Q: A tryptophan in a loop marks this site on the DUF551 domain-containing protein from Elizabethkingia. The target sequence is: MKRLEQLYTEMKSEIPFVVNEELKPYILELAQIYAREVAKASLERAKKELVKSCKDVLPTTYRTGIWDGKNSDVVIAISKSGKYHVAFFNDGFMDGEKFECWYDENEYLIEEEITHWMELDYFKESITNESNITLL

The starting binder, a nanobody, is: EVQLVESGGGLVQPGGSLRLSCAASGYSISYLSMGWYRQAPGKGREFVAAISRGGSTEYADSVKGRFTISRDNSKNTVYLQMNSLRAEDTAVYYCAAKLGTTRPRKYWGQGTQVTVSS

Structure prediction before any mutation:
């Protein structure tokens, strides 16, 4: 609010009209609504970069010795129901048919549809470096 | 429900041989892709060998030429013949099965210990 009051005063000094001071609270309210909308849009963009949609991108897979397929690194998988799983993505071929599925750390199939996922490496590096530990 | 029971593990000297068996029940292995994994103390589970429903085989590089996977559908059993055993082969060996092609469901046995003493 203090910065918004400063901007209002600066803008008012450059206007060739006398501004009705009864309008000031409405002008400031409009500016706050706009600032919240911009902040919300910026937050949604940042969330999209952190939490990835399976429709847009799947984790990169590497050959790891699991027969008929390749595995991703372990990630946080988010099911359609909103449950979180420590999981990896697996793709490959079984008897000539392509498969794409998710397994937990014990290699049990995750039956629920996985819709989103987050990389662990980002958080692991932040946690293991004490000078860079950041709570979100 | 597929159930897998391993047997044939034991203590063996370096250069020796063992044959592991995996008896399946609750489902015919003729519909399953079958495999062997192993886990040494303090390490992750490692792929060893697999055999498809059609008999095609795959091996980890560390066991090629020494281990042979086979299946006997009439006995509902998968085998792992392990020759020229080394200390590095010491592990718990797990039988594994995959059911289905587009979303393979995995089944695991309880494991059998193989110890190669130097």

How should the answers be read?

A: Every structure and outcome here is computed, not measured. Numbering runs sequentially along each chain, without an antibody scheme, and residues are the binder's unless marked as the target's. Each variant is compared with the working design, the best so far.

Q: What do p.Ala50Ser, p.Thr101Ser, p.Pro104Arg and p.Arg105Leu do?

A: The variant is predicted to bind far worse, with no reliable pose. It gives up Ala50 against target Trp67, Thr101 against target Glu97, Pro104 against target Met94 and Phe99, and Arg105's salt bridge to target Glu111. No single edit can be blamed.

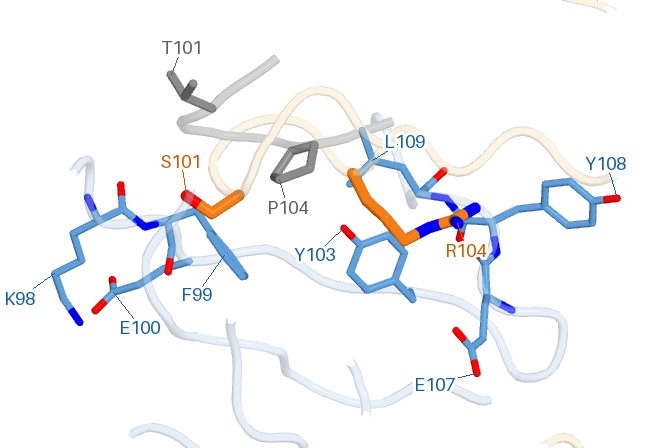
p.Pro104Arg and p.Thr101Ser overlaid on the earlier pose near target Phe99 and Tyr103, with old side chains gray, new ones orange and target residues blue. Each close-up shows one of several predicted models, with close polar atoms joined by dashes; the text follows the consensus of the predictions, so the two can differ.

Q: And p.Ser33Ala, p.Arg53Thr, p.Thr101Val and p.Thr102Gly?

A: They are predicted to weaken binding, and the pose is uncertain. The side chains removed include hydrogen-bond partners of target Trp67 and Glu97, and Arg53, which paired with target Asp95.

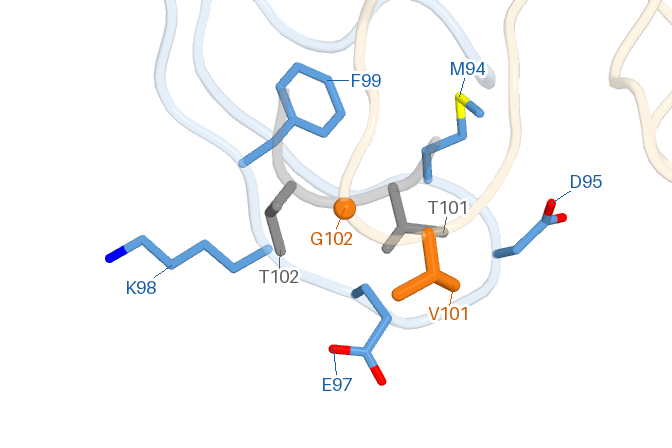
p.Thr101Val and p.Thr102Gly near target Glu97 and Phe99.

Q: What about p.Ser33Thr alone?

A: It is a poorer predicted binder, without a dependable pose. Ser33, in CDR1, hydrogen-bonds to target Trp67 and nestles against it and target Met94. Threonine keeps the hydroxyl, so its extra methyl may crowd this spot.

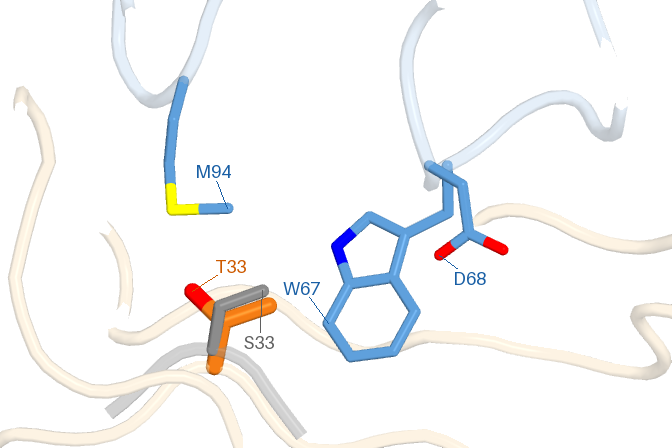
p.Ser33Thr beside target Trp67 and Met94.

Q: How do p.Gly35Ala, p.Ser52Thr, p.Ala96Ile and p.Arg103Lys fare?

A: The modelled interface improves, and this becomes the working design. Ala35 and Ile96 rest against target Trp67, plausibly enclosing its ring better. Lys103 trades hydrogen bonds to the target backbone for packing against target Cys101 and Leu109, and Arg45 gains a salt bridge to target Glu107. Credit cannot be divided among the edits.

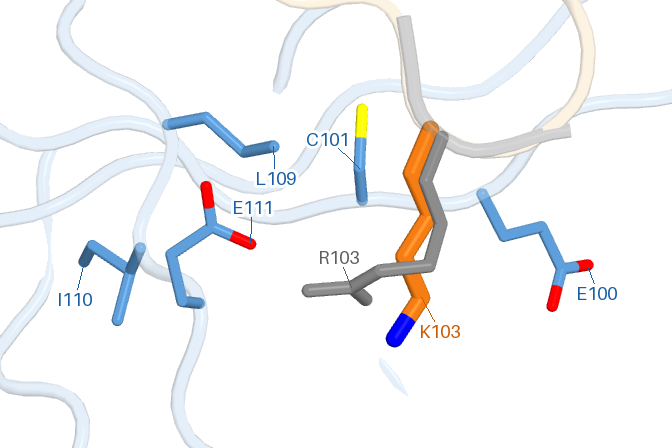
p.Arg103Lys near target Cys101, Leu109 and Glu111.

Q: What follows from p.Ile96Leu, p.Thr102Gln, p.Lys103Gln and p.Arg105Leu?

A: This is expected to be a much weaker binder. Positions 96 and 103 keep their partners, but Leu105 lies against target Leu109 instead of bridging to target Glu111. Removing two positive charges near acidic residues may contribute.

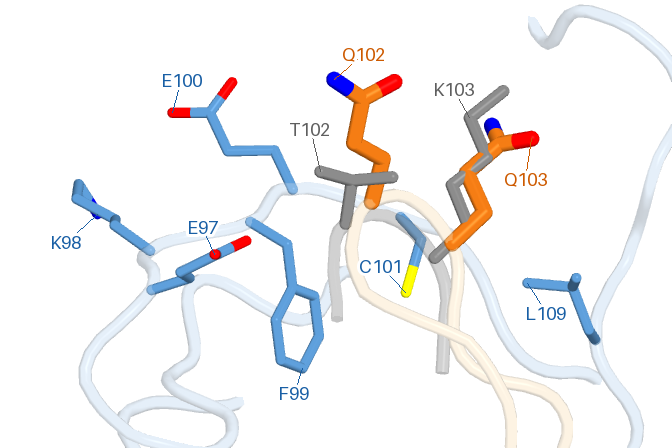
p.Lys103Gln and p.Thr102Gln near target Glu100, Cys101 and Leu109.

Q: And p.Gly54Asn?

A: Predicted binding is essentially unchanged, so glycine stays. Neither residue makes lasting contact with the target from this CDR2 position.

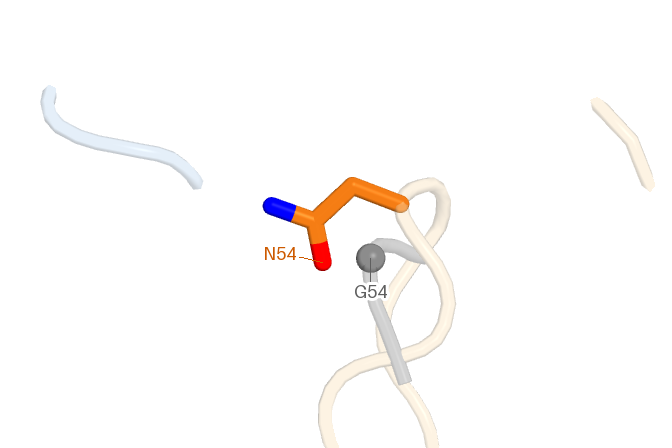
p.Gly54Asn, with no target residue close enough to draw.

Q: What does p.Thr102Leu do?

A: The modelled interface holds level, and threonine stays. Both residues only graze the target strand around Phe99, so the greasier side chain apparently finds little to bury.

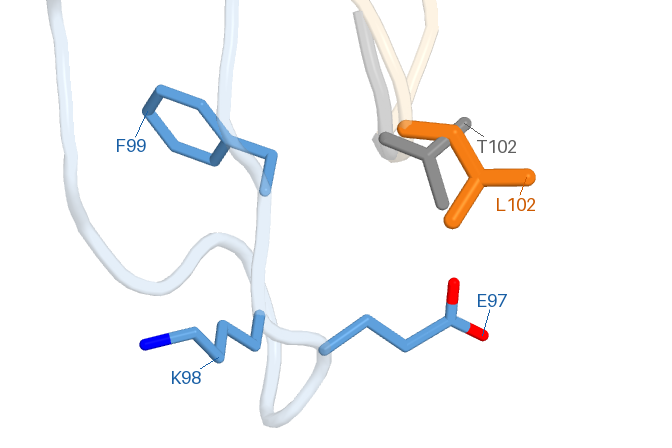
p.Thr102Leu near target Glu97 and Phe99.

Q: And p.Thr101His, also in CDR3?

A: It is predicted to strengthen binding and joins the working design. Histidine keeps the hydrogen bond to target Glu97 but packs against it less. Thr52 now hydrogen-bonds to target Asp95, while Arg53 loses its salt bridge there. These mixed shifts do not clearly explain the gain.

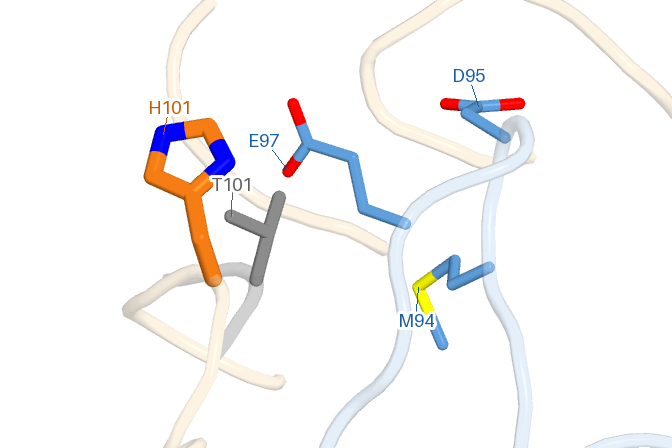
p.Thr101His near target Asp95 and Glu97.

Q: What of p.Ser33Leu, p.Ala50Met, p.Pro104Lys and p.Arg105Trp?

A: The modelled interface deteriorates sharply, leaving no trustworthy pose. Larger side chains replace two small neighbours of target Trp67, possibly crowding it. The proline against target Phe99 and the arginine paired with target Glu111 also go.

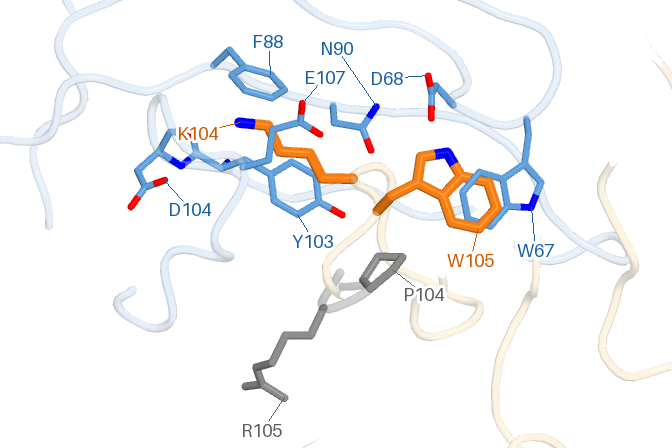
p.Pro104Lys and p.Arg105Trp overlaid on the earlier pose near target Tyr103 and Glu107.

Q: How about p.Thr52Tyr, p.Ser56Thr, p.Tyr59His and p.Ile96Val?

A: The variant is a far poorer predicted binder. Tyr52 leans on target Trp67 and drops the hydrogen bond to target Asp95. Val96 still touches the tryptophan, while positions 56 and 59 lose their faint contacts. Bulk at 52 is one possible cause.

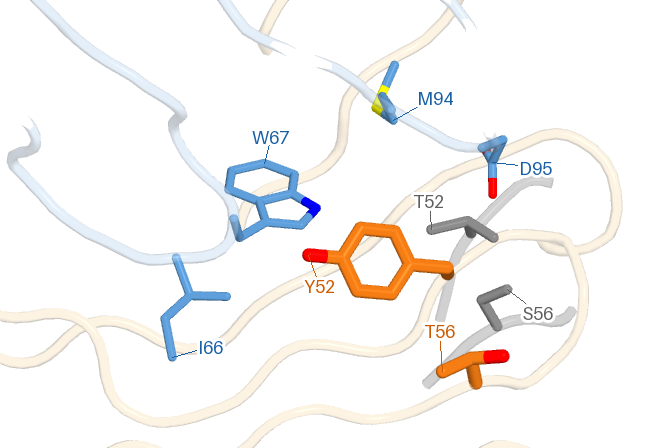
p.Thr52Tyr and p.Ser56Thr near target Trp67 and Asp95.

Q: And p.Gly54Leu, p.Lys103Arg, p.Pro104Glu and p.Arg105Lys?

A: They are predicted to weaken binding greatly, and no convincing pose emerges. Gly54's backbone had been bonding to target Asp95, and Pro104's to target Tyr103. Glutamate at 104 may relax the loop and brings negative charge to an acidic surface.

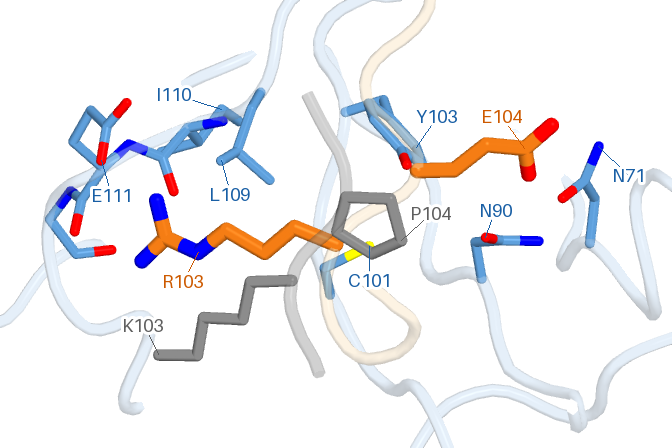
p.Lys103Arg and p.Pro104Glu overlaid on the earlier pose near target Tyr103 and Glu111.

Q: What does p.Ser33Ala do by itself?

A: It is predicted to bind about equally well and is not kept. Alanine loses the hydrogen bond to target Trp67 but still fits against it and target Met94, suggesting that small size matters more than the hydroxyl.

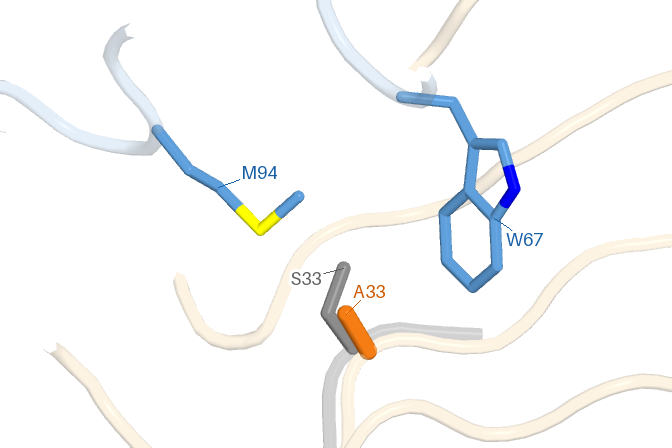
p.Ser33Ala beside target Trp67 and Met94.

Q: What about p.Ser33Val, p.Ala50Ile, p.Ala97Met and p.Lys98Trp?

A: The variant is expected to be a far weaker binder, and its placement is unresolved. All four edits add bulk around target Trp67, and tryptophan cannot reproduce the bond from Lys98's amine to that residue's backbone. Overfilling is a reasonable inference.

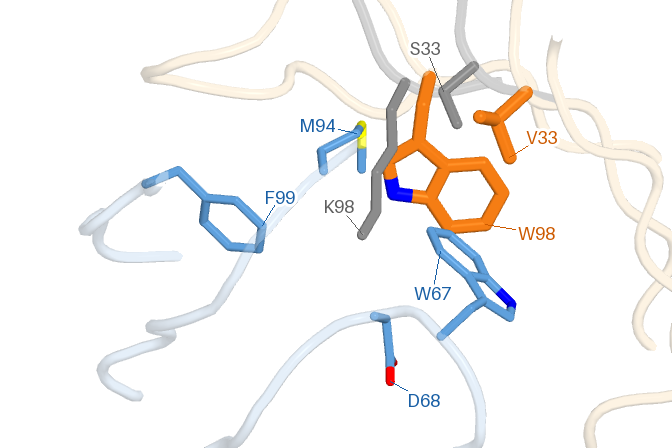
p.Lys98Trp and p.Ser33Val near target Trp67 and Met94.

Q: And p.Arg53Gly?

A: It is predicted to bind worse. Arg53 only brushed target Asp95 and Glu97, but with glycine, Thr52 also stops packing against that aspartate. A floppier CDR2 or the lost positive charge could be responsible.

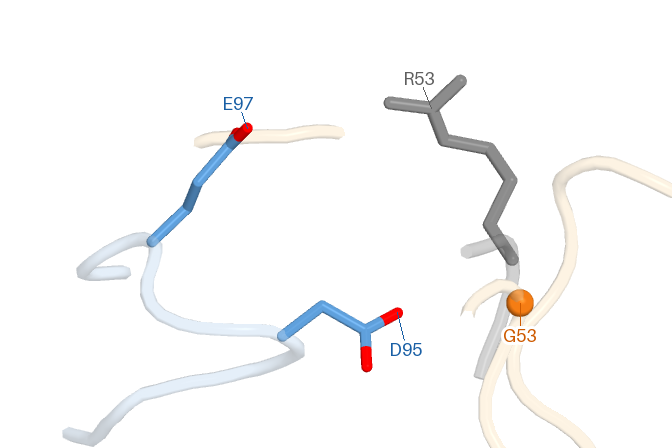
p.Arg53Gly near target Asp95 and Glu97.

Q: How do p.Ser33Phe, p.Lys98Trp, p.His101Lys and p.Pro104Tyr fare?

A: The modelled interface deteriorates severely, with no credible pose. Three large aromatics replace residues that fitted against target Trp67, Met94 and Phe99, perhaps exceeding the space available. The histidine bonded to target Glu97 goes too.

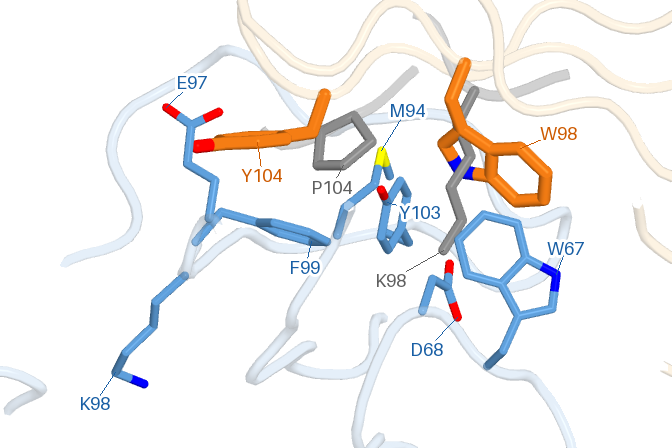
p.Lys98Trp and p.Pro104Tyr near target Trp67, Phe99 and Tyr103.

Q: And p.Arg53Tyr, p.Tyr59Lys, p.Lys103Gln and p.Arg105Gly?

A: This is a much poorer predicted binder, its pose undetermined. It removes positive residues near target Asp95, Leu109 and Glu111, including a salt bridge to the last, so a worse charge match is plausible.

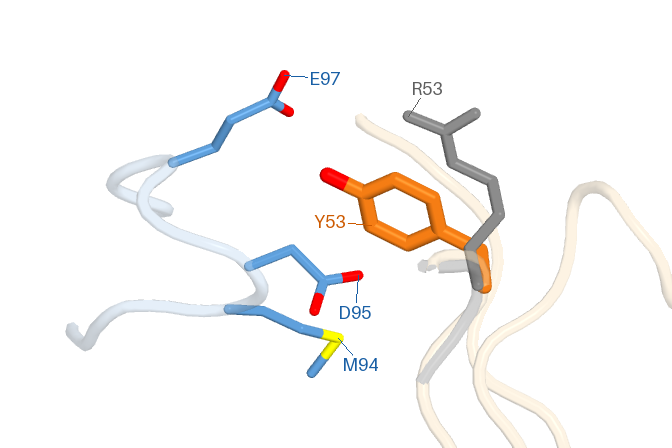
p.Arg53Tyr overlaid on the earlier pose near target Asp95 and Glu97.

Q: What comes of p.Ser33Ala, p.Ile96Ala, p.His101Thr and p.Lys103Arg?

A: They are predicted to weaken binding. Ala96 falls out of contact with target Trp67, and Thr101 undoes an edit that helped alone, though it still bonds to target Glu97. Arg103 regains hydrogen bonds to the backbone of target Ile110 and Glu111, apparently without compensating.

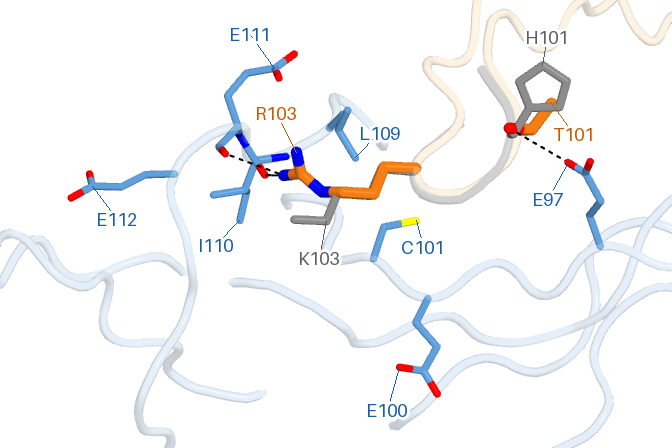
p.Lys103Arg and p.His101Thr near target Glu97, Leu109 and Glu111.

Q: And p.Tyr31Ser, p.Ser33Ala, p.Met34Pro and p.Gly54Asn?

A: The variant is predicted to bind better and becomes the working design. Ala33 bonds through its backbone to target Trp67, Asn54 adds packing against target Asp95, and Glu58 gains a hydrogen bond to target Ile66's backbone. Ser31 and Pro34 have little or no target contact but might reshape CDR1. The edits at 33 and 54 were each neutral alone, so the gain's source remains open.

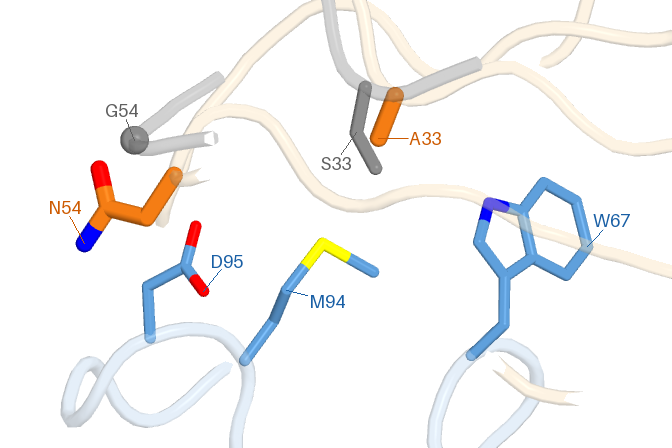
p.Ser33Ala and p.Gly54Asn near target Trp67, Met94 and Asp95.

Q: Which design is best overall?

A: That last variant, a far better predicted binder than the start, with a confidently modelled interface: EVQLVESGGGLVQPGGSLRLSCAASGYSISSLAPAWYRQAPGKGREFVAAITRNGSTEYADSVKGRFTISRDNSKNTVYLQMNSLRAEDTAVYYCIAKLGHTKPRKYWGQGTQVTVSS

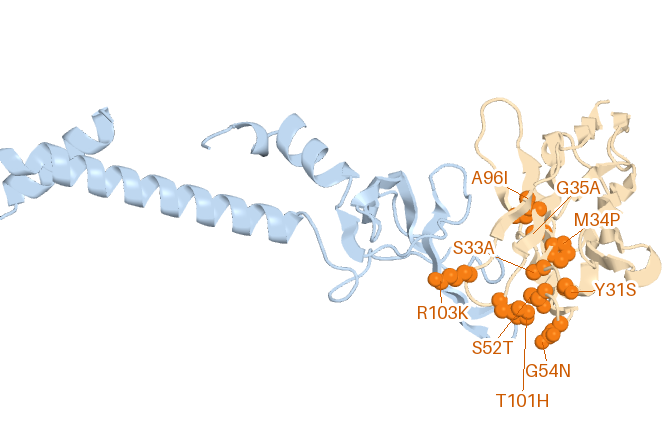
The final complex, with the target pale blue, the binder pale orange and side chains that differ from the start as orange spheres.

Q: What does this target want from a binder?

A: The predictions favor a snug pocket for target Trp67: small residues at 33, 35 and 50, Tyr37 and Ile96 as hydrophobic walls, and Lys98 reaching its backbone. They favor polar partners for target Asp95 and Glu97, namely Thr52, Asn54 and His101, with Arg53 alongside. In CDR3, Pro104 sits against target Phe99 and Lys103 against target Cys101 and Leu109. Arg45, Arg105 and Lys106 supply positive charge for target Glu107, Glu111 and Asp68.

They disfavor anything larger than serine at 33 and glycine at 53. Added bulk around the tryptophan, replacing Pro104 and stripping positive charge from CDR3 also look unfavorable, though that evidence comes only from combined edits.